The starting design was a 64-residue minibinder that lay with its β-strands against a phosphotransferase from Actinomycetota.

Target: MRHAGFDNASFPVGIDEDGRERLVFIEGQVPVPPYPPWSQSDTVLASIARLLRGLHDSARGFDPQGLSWDDALADPAGGTLVCHNDVCPENVVFFDGIALALIDFEFAAPGRPVYDLAHLARLCVPIEDDVDQARLGWRPADRPARLRLIADAHGLDRDGRAELFTAMNDAIARVEAAVRRSVDAGDPNAVAMWNRTGGSECYDRRRRWWTDHNDEFAAALL

Starting binder: MKKTEKTEDVVYFLYDDGDNVFFAIYNLKTKRLFLFFLRKAEGLKGISYEYDPEEDELYVYLEY

The predicted pose of the binder on its target:
Amino acid sequence: MRHAGFDNASFPVGIDEDGRERLVFIEGQVPVPPYPPWSQSDTVLASIARLLRGLHDSARGFDPQGLSWDDALADPAGGTLVCHNDVCPENVVFFDGIALALIDFEFAAPGRPVYDLAHLARLCVPIEDDVDQARLGWRPADRPARLRLIADAHGLDRDGRAELFTAMNDAIARVEAAVRRSVDAGDPNAVAMWNRTGGSECYDRRRRWWTDHNDEFAAALL
Amino acid sequence: MKKTEKTEDVVYFLYDDGDNVFFAIYNLKTKRLFLFFLRKAEGLKGISYEYDPEEDELYVYLEY
Repeated sequence: MRHAGFDNASFPVGIDEDGRERLVFIEGQVPVPPYPPWSQSDTVLASIARLLRGLHDSARGFDPQGLSWDDALADPAGGTLVCHNDVCPENVVFFDGIALALIDFEFAAPGRPVYDLAHLARLCVPIEDDVDQARLGWRPADRPARLRLIADAHGLDRDGRAELFTAMNDAIARVEAAVRRSVDAGDPNAVAMWNRTGGSECYDRRRRWWTDHNDEFAAALL
Repeated sequence: MKKTEKTEDVVYFLYDDGDNVFFAIYNLKTKRLFLFFLRKAEGLKGISYEYDPEEDELYVYLEY
């Protein structure tokens, strides 16, 4: 699903896909790849993590049972708290450089707060190999320190940080599985993206990168 | 404030503690869920919502 823009008073937020569109009109800045430098600061990153903590705190009274949830990026460990599961910079509306709102909950599902934060880490620290970093416009940064920053900003204790690290592996694996499922099902957009980004070789490269670097992230986080 | 309501067409949940707004609408016919989360920033004066259950569309407006 893609967001189509709101036109006359603010930055548009896109919508898409078959049947009915979900429209969210919010005034603010939404960074898109290649991500602008202002969206890559530690201050911006911390504000996204604080925004996500706010979601988790605010949603505790909401009963997710009996509802129909998308499964593509859902926490494989399960859970009872609404997770966004796709917190990338373009799903955050900023005002004056501070994260204001989360949008595009199309992958939301019940799960663990640390799993949701694992997706944020994947997308905003980011946990990306050199090819994907260049494609998305990410500038050099101390990414292990940025992982610690989001754990600090979300307010995780020592046990939560250990869980976050485990959940990062779960999130990385879940994304690959979801993409492969959509490609195998013949979704035209998924197939086009798969071919554009290198297919299995892309995911082999991502896995190698994580294997080579995860110790640095564990050391900074724990 | 926490409010949960159910009609024939929707289940509605709103949480608003003055700083954070979490809003969920579940359309019982289409099985679609609209979620929205906002942390109120200085200068934000109000939020209004417009949900059309027949069109399954949610509009959220921020007033500064």

The binder's fourth strand ran through the middle of the site, making backbone hydrogen bonds to target R22, L100 and L102. Binder F13, Y15, F22 and F37 covered the target helix carrying L51, L55 and S58 and the loop after it. Every structure and outcome here was computed, and none was checked in the lab. Swaps always refer to binder residues, and the baseline is the best design so far.

The first mutant combined L35P and A41V. L35 had rested on target W69 and F105, while A41 grazed L100. The modelled interface deteriorated, and no reliable pose emerged. Proline lacks a backbone NH and fits strands poorly, so it was the likelier cause.

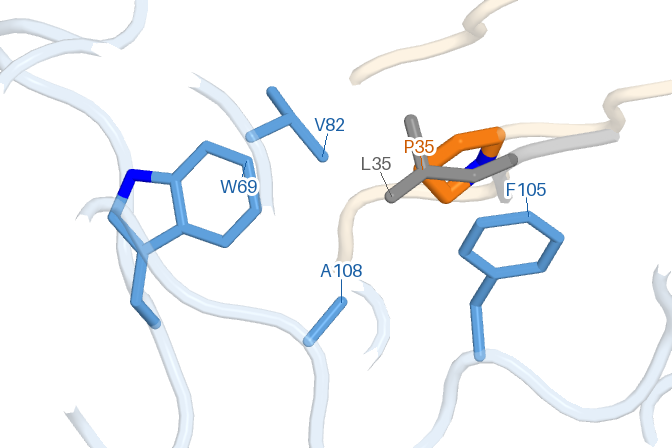
L35P overlaid on the earlier pose near target W69 and F105, with the old side chain gray, the new one orange and target residues blue. Here and below, any dashes link polar atoms that lie close in one sampled model; the discussion ignores those that don't recur across predictions.

Y15V came with F37L. Y15 had touched target S58, and F37 had lain against L51, G54, L55, S58 and L102. Predicted affinity decreased sharply. The binder could not be placed with confidence, perhaps because two broad rings had given way to smaller side chains.

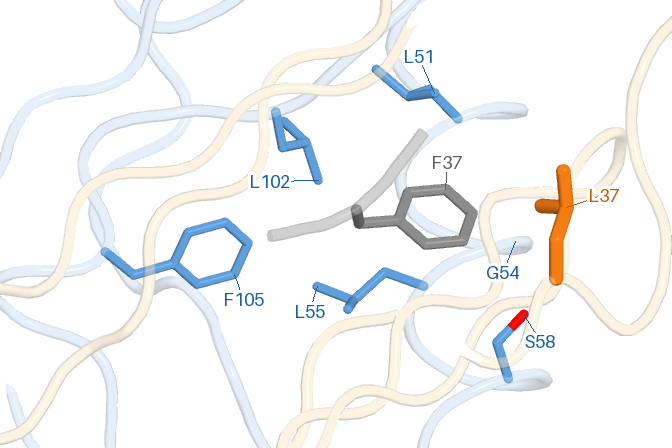
F37L overlaid on the earlier pose among target L51, G54, L55, S58 and L102.

F13V and F37R replaced the ring on target G61 and F62 and the ring beside L51 and L55. This mutant was predicted to bind far more weakly. Its pose was also uncertain, but burying a charged arginine among leucines would plausibly be costly.

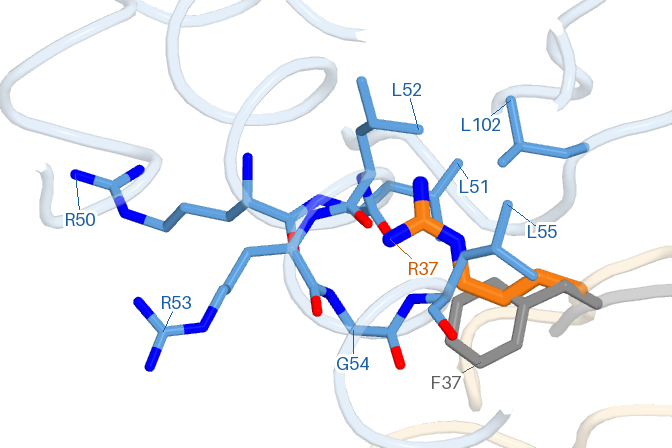
F37R overlaid on the earlier pose near target L51, G54, L55 and L102.

Next came L38V and Y64F. L38 had contacted target L100 and A101, and Y64 had met E27 and F95. The modelled interface improved, and both swaps entered the baseline. In a shifted pose, V38 only skimmed its partners, while F64 added target I26 and L100. Losing the hydroxyl may have let the ring settle into this greasy patch, though valine's preference for strands could also have helped.

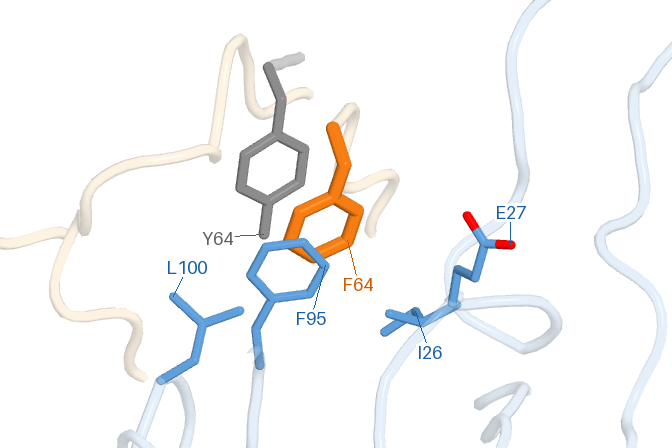
Y64F beside target I26, E27, F95 and L100.

E42L was paired with Y61F. E42 had brushed target F95, and Y61 had leaned on R22. Predicted affinity decreased. The binder moved, and L42 reached target I98 and L100 while F61 had no lasting partner. The added hydrophobic contact was evidently not enough.

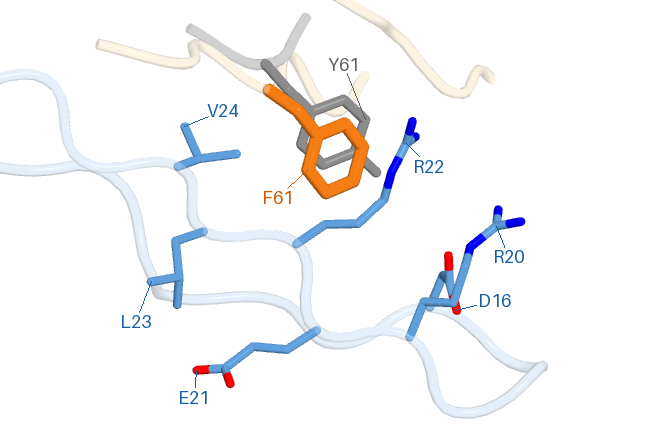
Y61F near target R22, L23 and V24.

F13K and F37H altered the residues lying on target G61 and F62 and along the L51 to S58 helix. Together they were predicted to be harmful. K13 hardly reached F62, and H37 hydrogen bonded to the backbone of target L55 but left S58. Polar side chains probably covered these nonpolar surfaces less well.

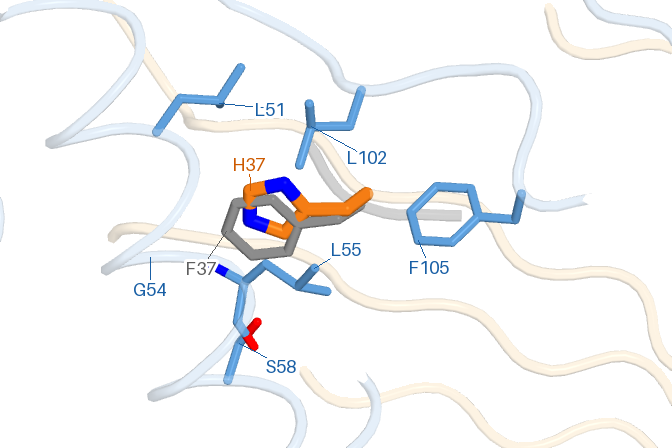
F37H among target L51, G54, L55, S58 and L102.

Another mutant joined F37Y, on that same helix, with Y61F, at the contact with target R22. It was predicted to bind more tightly and became the baseline. As the pose adjusted, Y37 kept the helix contacts and regained side-chain contact with target L102, F61 found target F25, and binder F64 hydrogen bonded to E27 through the backbone. Both swaps preserved a large ring, but Y61F had also been in a losing pair, so the credit could not be divided.

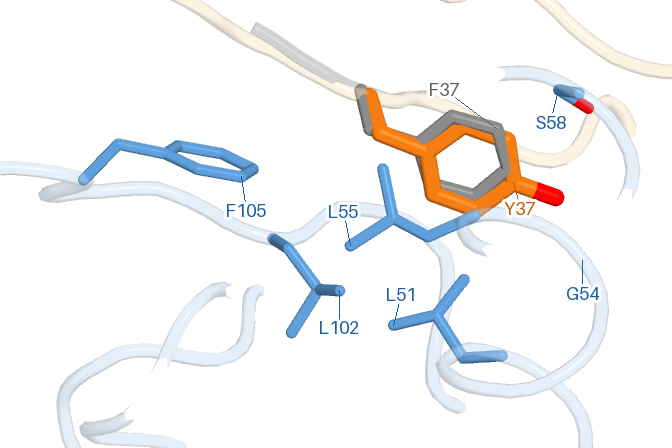
F37Y against target L51, G54, L55, S58 and L102.

L33I and Y37L followed. L33 had sat on target L67 and W69, and Y37 had spanned the helix and L102. The modelled interface deteriorated badly. I33 traded target L67 for F62, and L37 kept the backbone bond to L102 but lost S58. Both mutants with leucine at 37 had now fared very poorly, suggesting that hydrophobicity could not replace a ring's breadth.

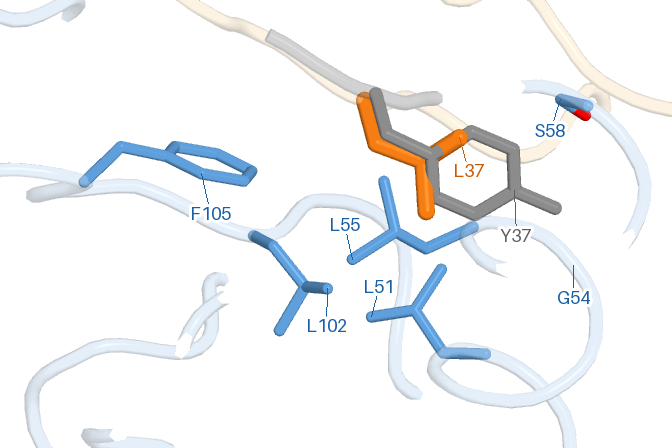
Y37L among target L51, G54, L55, S58 and L102.

V60P and L62I lay in the sixth strand, where V60 had made a backbone hydrogen bond with target F25 and L62 had lightly touched F25, I26 and nearby residues. Predicted affinity decreased steeply. Neither new residue held a contact, binder F61 left F25, and the binder shifted onto target F11 and P12. Proline probably disrupted the strand pairing.

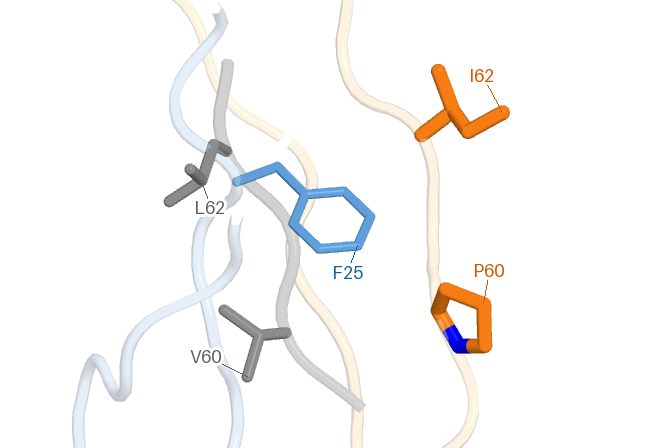
V60P and L62I near target F25, with the old binder overlaid on the new pose.

K31F went in with R39Y. K31 had just reached target S68, while R39 had lain on L51 and bonded to the backbone of L100. The pair was predicted to be harmful. F31 stayed marginal, and Y39 kept the bond but lost L51, which arginine's flexible stem may have reached more easily.

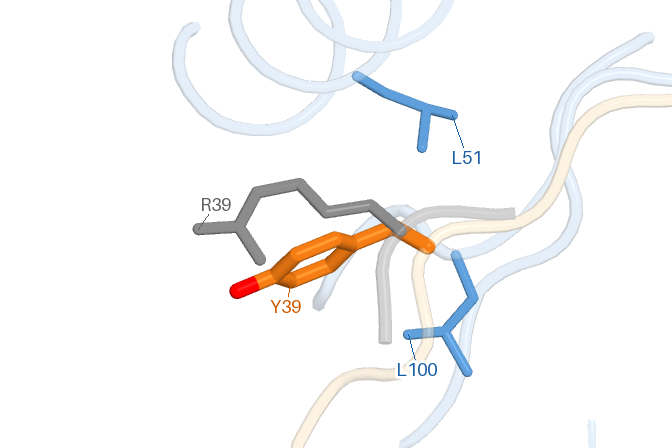
R39Y near target L51 and L100.

F13V returned with K31R, changing the cover over target G61 and F62 and the faint contact with S68. This mutant was predicted to bind more weakly. V13 held only F62, and binder F22 lost target S58, although binder E5 gained a salt bridge to target R2. With R31 still peripheral, the missing ring was the likelier cause.

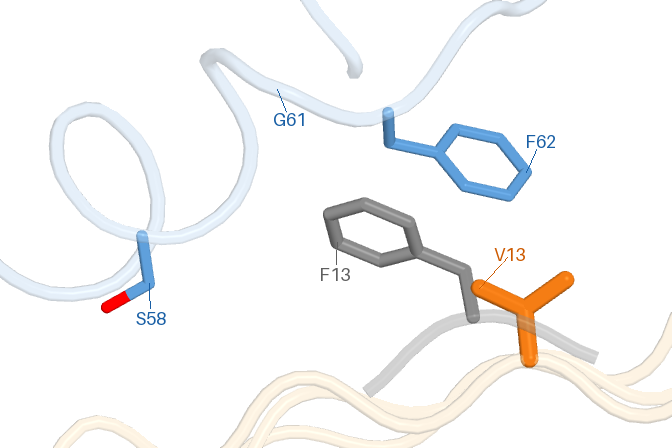
F13V near target S58, G61 and F62.

In R32N with E50Q, R32 had hydrogen bonded to the backbone of target G19, and E50 had no regular partner. The swaps were predicted to be harmless but no real help, so the baseline stayed. The G19 bond disappeared, as did binder F61's contact with target F25 and binder F64's bond to E27, suggesting that none was essential.

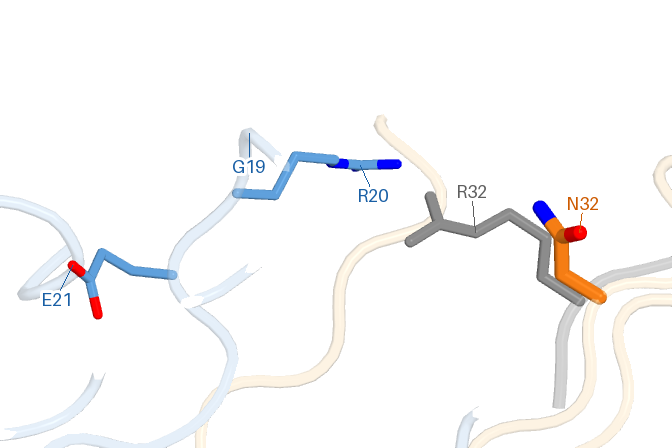
R32N near target G19, R20 and E21.

R32K was then tried with F64L. R32 had bonded to target G19, and F64 had covered E27, G28, F95 and L100. Predicted affinity decreased. K32 made no stable contact, and L64 retained only E27 and F95. Since losing the G19 bond had been tolerated, suspicion fell on the leucine.

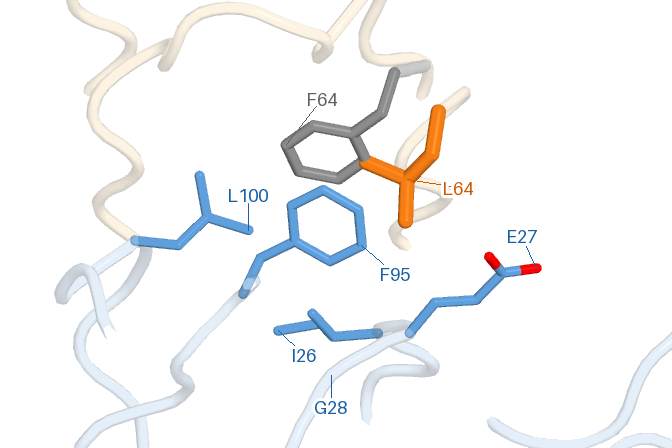
F64L beside target E27, G28, F95 and L100.

F22L came with F34D. F22 had been seated on target L55, S58, A59 and F62, whereas F34 scarcely met R20. The modelled interface deteriorated greatly. D34 formed a salt bridge with target R22, but L22 lost F62, and binder L35 and Y37 slipped off W69 and S58. The ring at 22 may have braced the whole patch, though aspartate is also a poor strand former.

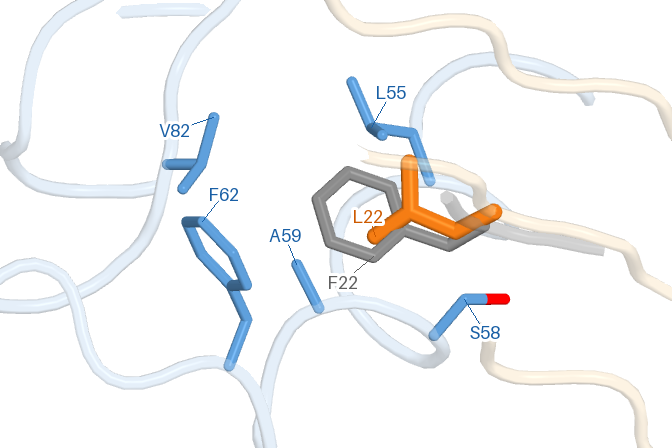
F22L among target L55, S58, A59 and F62.

D52E, at a position without steady target contact, accompanied F64L, at the ring on target E27, G28, F95 and L100. The mutant was predicted to bind more weakly. E52 found no partner, and L64 kept L100 this time but again lost G28. A repeat loss with a different companion strengthened the case for a ring at 64.

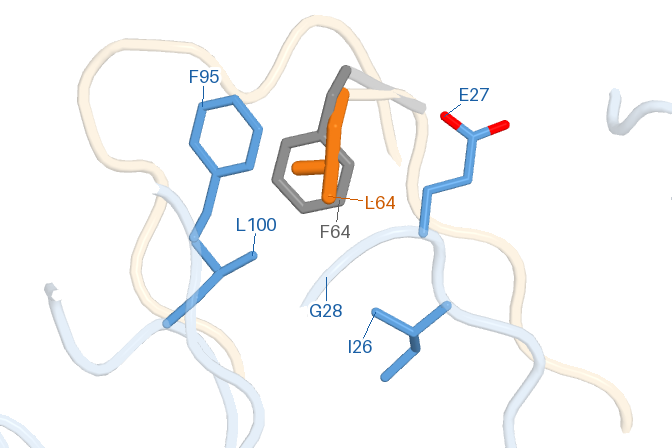
F64L near target E27, G28, F95 and L100, with the old binder overlaid on the new pose.

L35I was combined with E50F. L35 had rested on target W69 and F105, and E50 had no consistent contact. Predicted affinity increased, and both swaps joined the baseline. I35 kept the same partners, F50 gained none, and binder Y26 hydrogen bonded to the backbone of target S68 as the pose moved. The contacts did not clearly explain the gain, though both new residues suit strands and may have steadied the sheet.

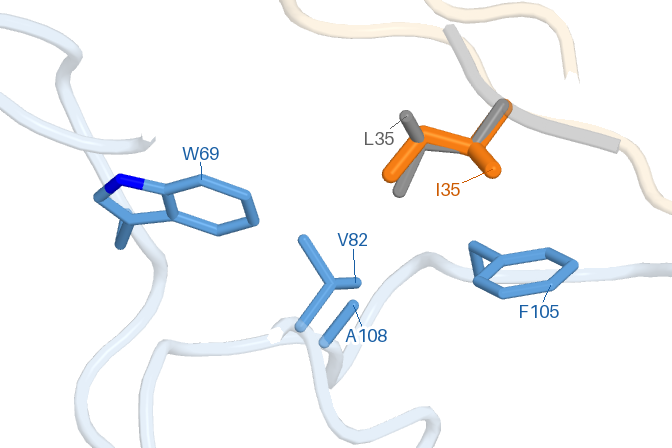
L35I against target W69 and F105.

L33E and I35V changed two residues on target W69, with I35 also touching F105. They were predicted to be harmful. E33 stayed on W69 and made a salt bridge to target R20, but V35 reached only F105. The charge pair apparently could not offset thinner nonpolar cover on the tryptophan.

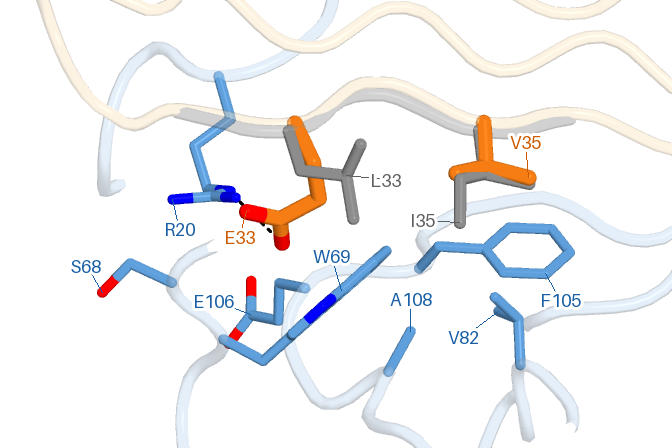
L33E and I35V near target R20, W69 and F105.

The best design carried L35I, F37Y, L38V, E50F, Y61F and Y64F. It had a confidently modelled interface and was predicted to bind far more tightly than the start.

Final binder: MKKTEKTEDVVYFLYDDGDNVFFAIYNLKTKRLFIFYVRKAEGLKGISYFYDPEEDELYVFLEF

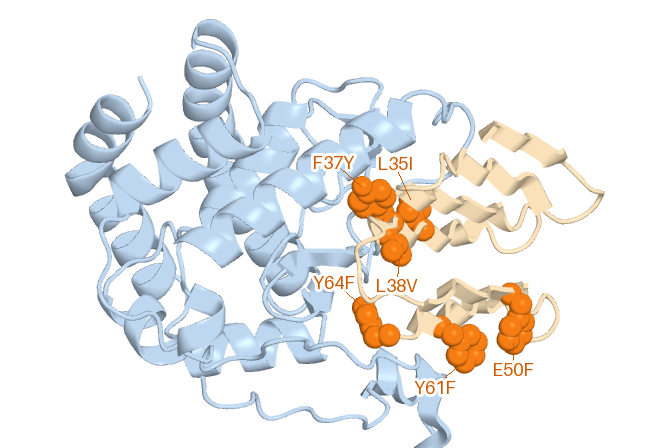
The final complex, with the target pale blue, the binder pale orange and side chains that differ from the start as orange spheres.

For this target, the predictions favored broad nonpolar side chains on intact strands, with backbone bonds from binder positions 37, 39 and 62 to target L102, L100 and F25. They favored tyrosine or phenylalanine at 37 against the L51 to S58 helix, phenylalanine at 13 and 22 around target F62, and phenylalanine at 64 on target F95 and L100. Target W69 was best covered by leucine at 33 and isoleucine or leucine at 35, while position 32 looked tolerant. Since the swaps came in pairs, each preference remained an inference. The predictions argued against proline in the contacting strands, smaller or more polar replacements for the key rings beyond tyrosine at 37, and giving up hydrophobic packing for a salt bridge at the rim.